# A nanobody against the strands of a bacterial URI domain protein

An arginine stands on a strand of the target, a putative bacterial endonuclease containing a URI domain. It offers a binder three things at once: a charged tip, a hydrocarbon stem and an accessible backbone. Nearby lie a valine-rich strand and the small nonpolar side chains of a helix.

The target sequence is: MAAMAAAKSDVWFVYVARCADRTLYTGIARDVATRIAQHDAGKGARYTRGRGPLVVCAVRRCKSKTEALRLEIAVKKLPREEKEVLHDARRFRALARKLESERTQPKARARSKMKA

The starting nanobody is: EVQLVESGGGLVQPGGSLTLSCAASGSTSGLFNMAWYRQAPGKKRELVAGITTGGGAQYMDSVKGRFTISRDNAKNSVYLQMNSLRAEDTAVYYCAAFRSGRADELYWGQGTLVTVSS

Predicted starting complex, target first:
Amino acid sequence: MAAMAAAKSDVWFVYVARCADRTLYTGIARDVATRIAQHDAGKGARYTRGRGPLVVCAVRRCKSKTEALRLEIAVKKLPREEKEVLHDARRFRALARKLESERTQPKARARSKMKA
Amino acid sequence: EVQLVESGGGLVQPGGSLTLSCAASGSTSGLFNMAWYRQAPGKKRELVAGITTGGGAQYMDSVKGRFTISRDNAKNSVYLQMNSLRAEDTAVYYCAAFRSGRADELYWGQGTLVTVSS
Repeated sequence: MAAMAAAKSDVWFVYVARCADRTLYTGIARDVATRIAQHDAGKGARYTRGRGPLVVCAVRRCKSKTEALRLEIAVKKLPREEKEVLHDARRFRALARKLESERTQPKARARSKMKA
Repeated sequence: EVQLVESGGGLVQPGGSLTLSCAASGSTSGLFNMAWYRQAPGKKRELVAGITTGGGAQYMDSVKGRFTISRDNAKNSVYLQMNSLRAEDTAVYYCAAFRSGRADELYWGQGTLVTVSS
């Protein structure tokens, strides 16, 4: 039985994969396994043909496409060594929490800090 | 719940070969990506080789041409053939598996020690 955690249109995943050219690729998908299988079968996007196979190093579930896009951007900014440790779910979760804290607090925190 | 059990580690001379095996059991539906990691004393755990359900494989630079990862999807097993072993390959090797639909969960085996020493 497939997991029925949420409406399929709202759940997105951020993933990090190692490409054949040794670069780390960060992407988002609704179904990471299907996306990777397409690349392996040569049926993926034209842009990924020269970069396959893609081997997933880390994945994180997000509650929305917007959350996944924000996290994807944050992961892309990490140095390579920090991307390579995201297989540790604690580290991936910590990045996500930090990003959410910065998003939900900037206006309220900025007003408070300016007064101080 | 997925259990991963590694086997095949041991002591081997430089230039020698070993085959590591890893069998997944339990709730294995949805496993798509399997991999071998290793951790040498005092070092971070690092990806050695990974393989998708479609058979696409890749390797860290220092093991390319020496190591081969393969899988048997019917048995939910992954293997690492290690040839031309070197002292720097000494590490605990861990099997890992990723599950679709539970992206926060990466499953680990307990590890199998490979010692390359003359």

Every structure and binding effect here comes from building and assessing computer models, with nothing measured. Residues are numbered sequentially along each chain, without an antibody numbering scheme. All swaps are in the nanobody, and each mutant is compared with the parent, the best design up to that point.

## CDR2 and the flanks of CDR3

The first mutant is T52V/L106S. T52 in CDR2 grazes target D40 and L54, while L106 in CDR3 rests against target H87. The mutant is predicted to bind far more weakly, and its model settles on no reliable binding mode. Either the lost hydroxyl or the lost leucine surface could be responsible.

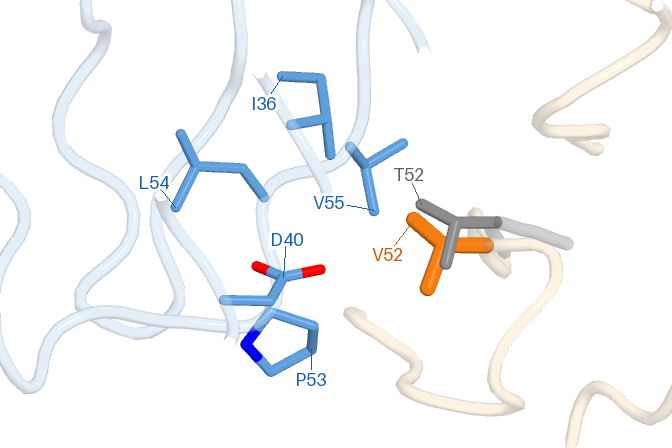
T52V is shown near target I36, D40 and L54, with the old side chain gray, the new one orange and target residues blue. Here and below, any dashes link polar atoms that lie close in one sampled model; the discussion ignores those that don't recur across predictions.

T52L changes only the threonine beside target D40 and L54. Predicted binding is again much weaker, with no trustworthy placement. Valine and leucine both remove a hydroxyl, so the position may need a small, polar side chain.

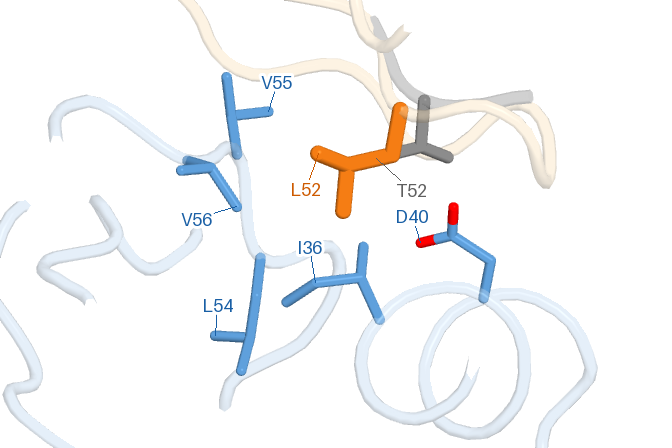
T52L is laid onto the parent's pose beside target I36, D40 and L54.

G56R puts a long, charged side chain on a CDR2 glycine that only brushes target P53. This mutant is predicted to bind more tightly and becomes the parent. R56 lies against the proline and hydrogen-bonds to the backbone of target G52. Arginine probably suits this loop because its stem can cover the ring while its tip reaches a carbonyl.

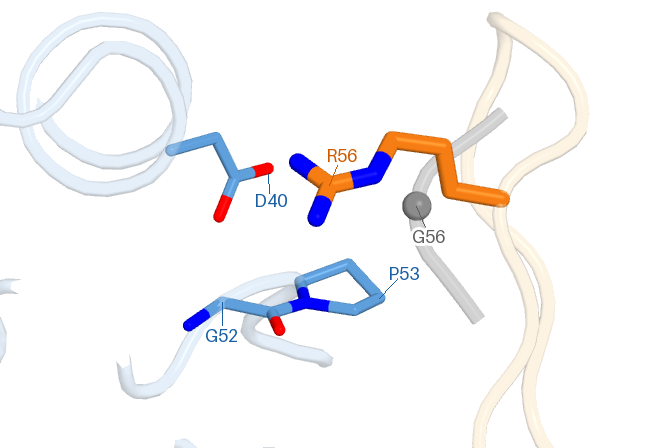
G56R is shown with target D40, G52 and P53.

S100F enlarges a CDR3 serine in light contact with target D31 and A33. The result is predicted to bind far more weakly. The ring meets both residues and binder F32 gains contact with target V56, but R56 loses its hydrogen bond and L106 leaves target C57. Accommodating the ring may shift the nanobody at the expense of these other contacts.

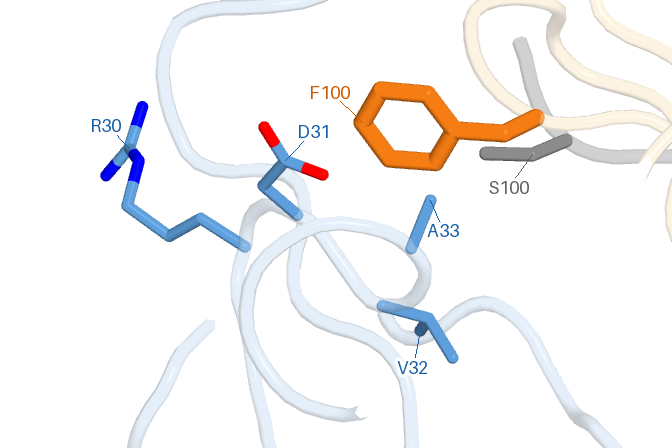
S100F is shown with target R30, D31, V32 and A33.

Q58W replaces a CDR2 glutamine that hydrogen-bonds to the backbone of target R18, the strand arginine, and of P53, while leaning on R18 and V55. Much weaker binding is predicted, and the complex cannot be modelled with confidence. A rigid indole is probably too bulky here, and it cannot both donate and accept hydrogen bonds as an amide does.

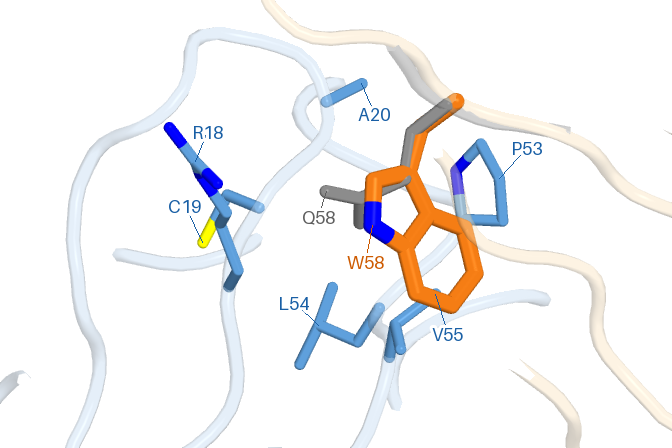
Q58W is laid onto the parent's pose among target R18, C19, A20, P53 and V55.

R56Y exchanges the arginine spanning target G52 and P53 for an aromatic residue. The mutant is predicted to bind far more weakly. Tyrosine keeps the proline contact, and binder Q58 gains one with target A20, but the bond to G52 disappears. Covering the proline appears to be insufficient by itself.

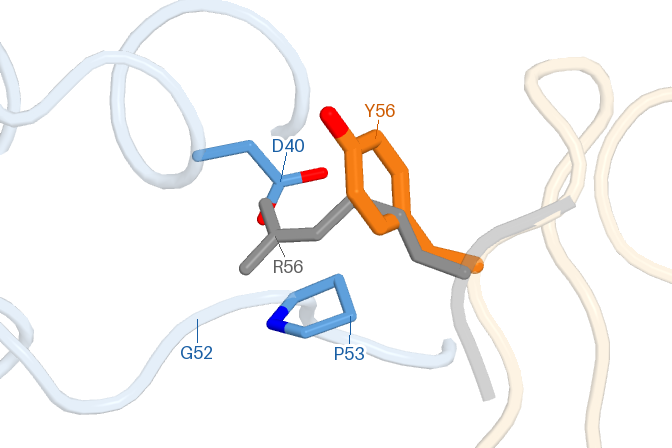
R56Y is shown with target D40, G52 and P53.

G50Y/S100I alters two residues in marginal contact, the CDR2 glycine with target V55 and the serine with target D31 and A33. Together the swaps give far weaker predicted binding and no dependable pose. Tyrosine may find no room where glycine sits, although its effect cannot be separated from that of isoleucine.

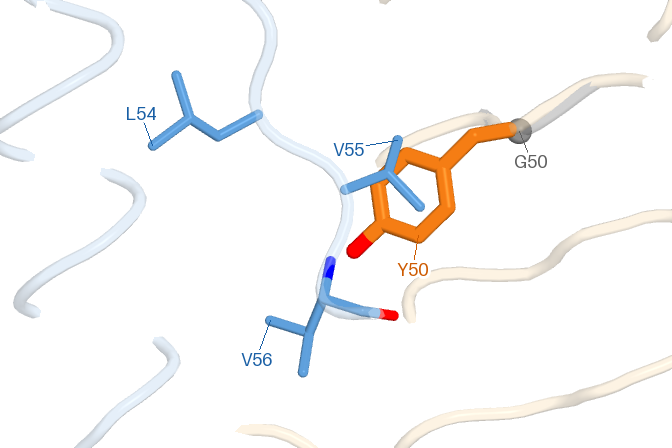
G50Y is laid onto the parent's pose beside target L54, V55 and V56.

A57L extends a CDR2 alanine that just reaches target P53. This mutant is predicted to bind much more weakly, and its position on the target is uncertain. Crowding is a plausible cause, since a light contact need not mean that there is space to fill.

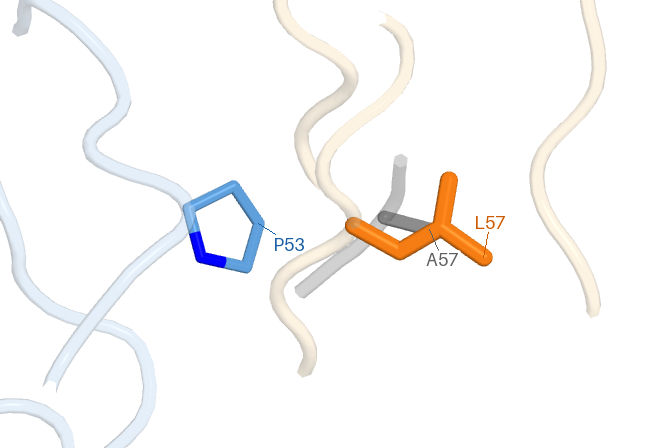
A57L is laid onto the parent's pose next to target P53.

## The valine strand and the loop before it

N33L removes a CDR1 amide that sits against target V55 and V56 and hydrogen-bonds to the V56 backbone. Binding is predicted to be far weaker, with no convincing complex. Leucine is similar in size and might seem a match for two valines, but it would probably leave a polar backbone group covered and without a partner.

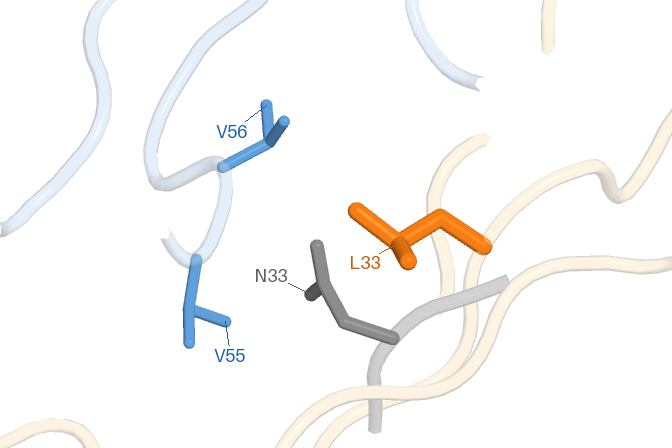
N33L is shown with target V55 and V56.

R56N shortens and neutralizes the side chain that reaches target G52 and P53. The mutant is predicted to bind more weakly. N56 touches the proline but misses G52, probably for lack of reach. A new hydrogen bond from binder N33 to the target L54 backbone and closer contact between S100 and target A33 do not compensate.

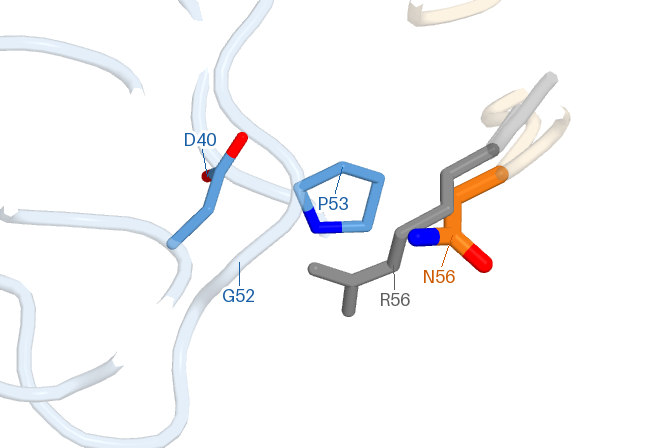
R56N is shown with target D40, G52 and P53.

F98L trims a CDR3 ring that lies across target V32, V56 and V59. Predicted binding is essentially unchanged, and the parent keeps F98. Leucine retains only the V56 contact, which suggests that nonpolar cover of this valine is the main job of the position.

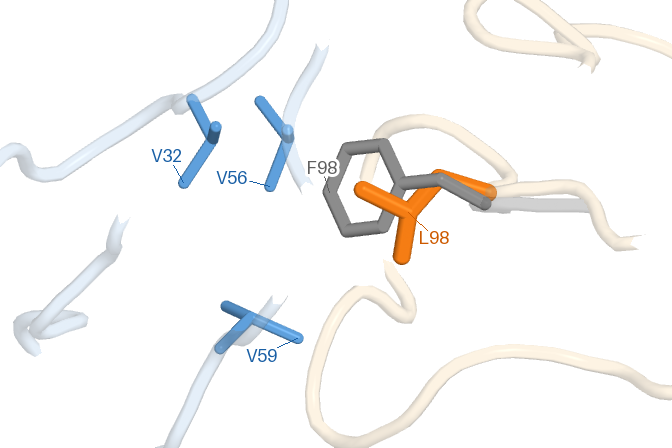
F98L is shown with target V32, V56 and V59.

## The helix face and the edges of the site

D104W places an indole at a CDR3 aspartate that touches target F13. The mutant is predicted to bind more tightly, so the parent now carries G56R/D104W. W104 spreads over target F13, V32, A33 and V59, a nonpolar patch between helix and strands that probably suits a broad ring better than a carboxylate.

Other contacts rearrange. Binder Q58 gains a hydrogen bond to the target C19 backbone, F98 trades target V32 for C57 and A58, and L106 leaves target C57. R56 loses its bond to target G52, so that bond is evidently not indispensable.

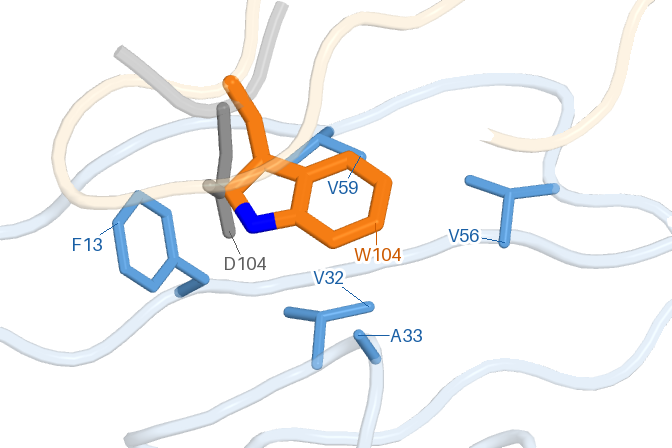
D104W is shown with target F13, V32, A33, V56 and V59.

F32M substitutes a flexible chain for the CDR1 ring nestled against target A33, I36 and V56. The prediction is for far weaker binding. Methionine holds only A33, although binder W104 picks up target V56. The breadth of phenylalanine seems necessary to span this surface.

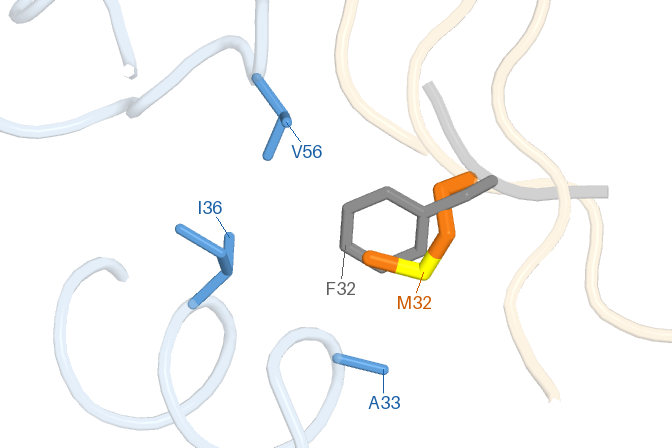
F32M is shown with target A33, I36 and V56.

R56I/A57W changes adjacent residues at target P53, which the arginine covers and the alanine skims. This mutant is predicted to bind far more weakly and has no well-defined pose. The result agrees with the earlier replacements of R56 and A57, but does not show which swap costs more.

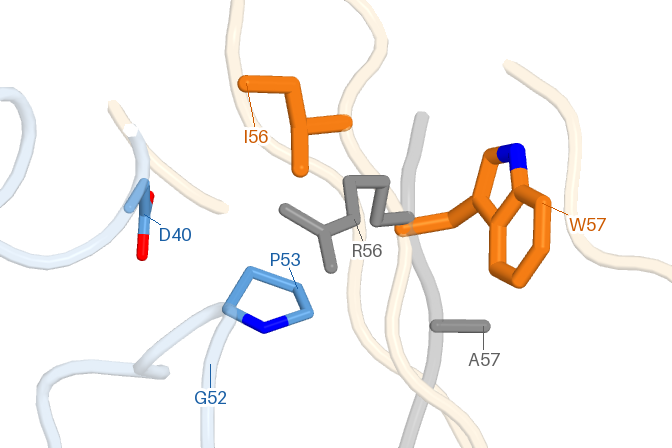
R56I/A57W is shown with target D40, G52 and P53.

L106D introduces a charge where leucine rests on target H87. Predicted binding weakens greatly, and no reliable arrangement emerges. The histidine probably serves as a packing surface, where a carboxylate would shed water for little return. The earlier mutant containing L106S fits this reading.

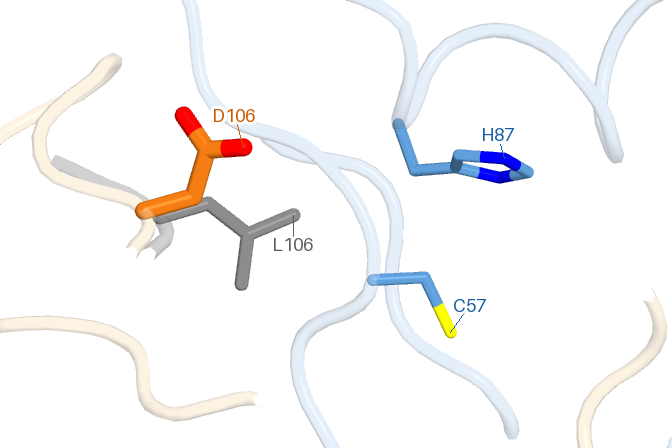
L106D is laid onto the parent's pose near target C57 and H87.

F32L offers target A33, I36 and V56 a branched aliphatic side chain in place of the ring. Like the methionine mutant, it is predicted to bind much more weakly and keeps only the A33 contact. Two nonpolar substitutes thus behave alike, suggesting that size and shape matter here beyond hydrophobicity.

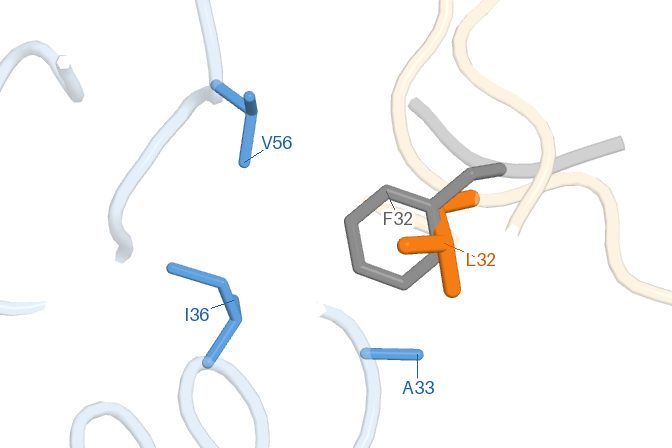
F32L is shown with target A33, I36 and V56.

## Strand backbones and the neighbouring nonpolar patch

N33Q/R102P lengthens the amide bonded to the target V56 backbone and removes a CDR3 positive charge close to target R61. The pair is predicted to bind more weakly. Q33 preserves the asparagine's contacts, and the P102 backbone hydrogen-bonds to target R61. Binder L47 gains target V55 and R56 bonds to the target D40 backbone, while T52 loses target P53. These mostly favorable changes do not explain the outcome.

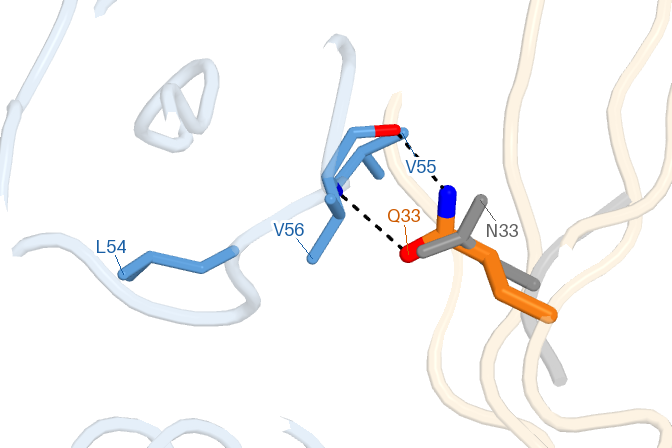
N33Q is shown with target L54, V55 and V56.

Q58N/E105Q shortens the amide bonded to the backbones of target R18, C19 and P53, and neutralizes a CDR3 glutamate with no lasting target contact. Tighter binding is predicted, and both swaps pass into the parent. N58 gives up the C19 bond but keeps the other two, bonds to the target R18 side chain, and packs against target A20 and V55. The backbone of framework L47 also gains a bond to target R18, while Q105 stays clear of the target. The shorter amide may fit better around the arginine, but neither swap is tested alone.

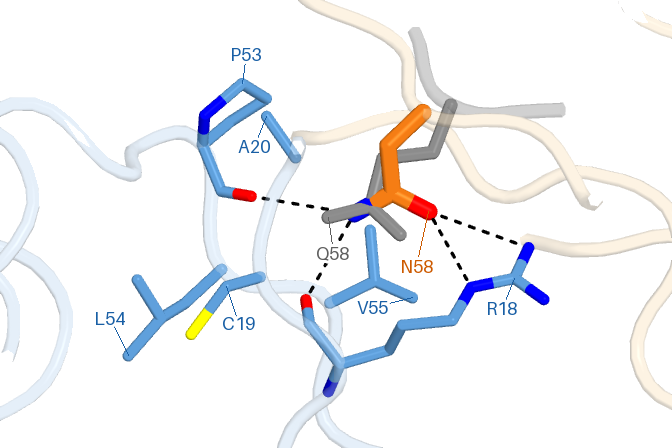
Q58N is shown with target R18, C19, A20, P53 and V55.

W104D restores aspartate where tryptophan covers target F13, V32, A33 and V59. The mutant is predicted to bind more weakly, so W104 stays. Aspartate makes only glancing contact with F13 and V59, supporting the inference that burying this patch is what tryptophan contributes.

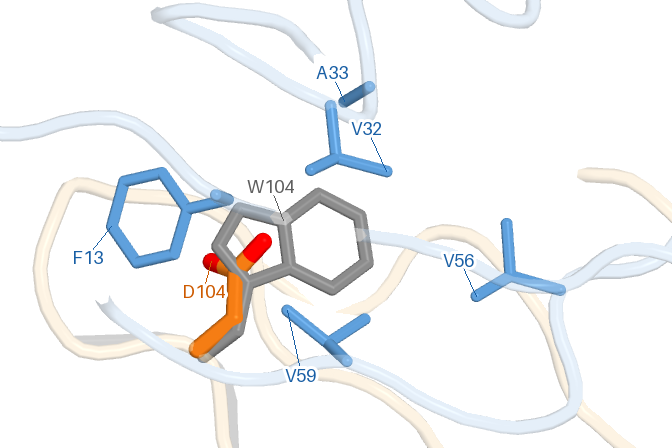
W104D is shown with target F13, V32, A33, V56 and V59.

## The interface as a whole

The best design is G56R/Q58N/D104W/E105Q. It is predicted to bind far more tightly than the starting nanobody, and its interface is modelled with confidence.

Its sequence is: EVQLVESGGGLVQPGGSLTLSCAASGSTSGLFNMAWYRQAPGKKRELVAGITTGGRANYMDSVKGRFTISRDNAKNSVYLQMNSLRAEDTAVYYCAAFRSGRAWQLYWGQGTLVTVSS

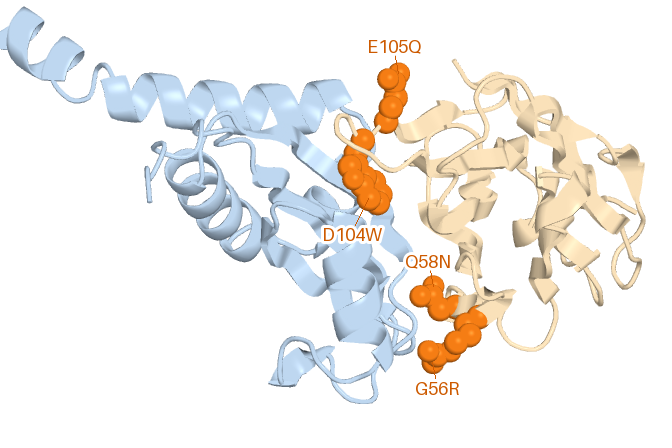
The final complex is shown with the target pale blue, the nanobody pale orange and the side chains that differ from the start as orange spheres.

The predictions favor a binder that covers the target's nonpolar surface with broad rings: F32 on target A33 and I36, and W104 over target F13, V32, A33 and V59. Binder position 98, on the valine strand, accepts phenylalanine or leucine. Position 106 favors leucine against target H87, which framework Y37 and W108 also touch.

Where the target exposes backbone, the models prefer polar partners of suitable length: N33 for target V56, an amide at 58 for target R18 and P53, and the long R56 across target P53 to G52. Framework D61 adds a salt bridge to target R22, although no mutant tests it.

The predictions argue against making binder positions 33 or 58 hydrophobic, replacing R56 or the ring at 32, or placing an acid at 104 or 106. They also favor keeping G50, T52, A57 and S100 small. Every mutant that puts a larger hydrophobic side chain at one of these positions is predicted to bind far more weakly, though G50 is changed only as part of a pair.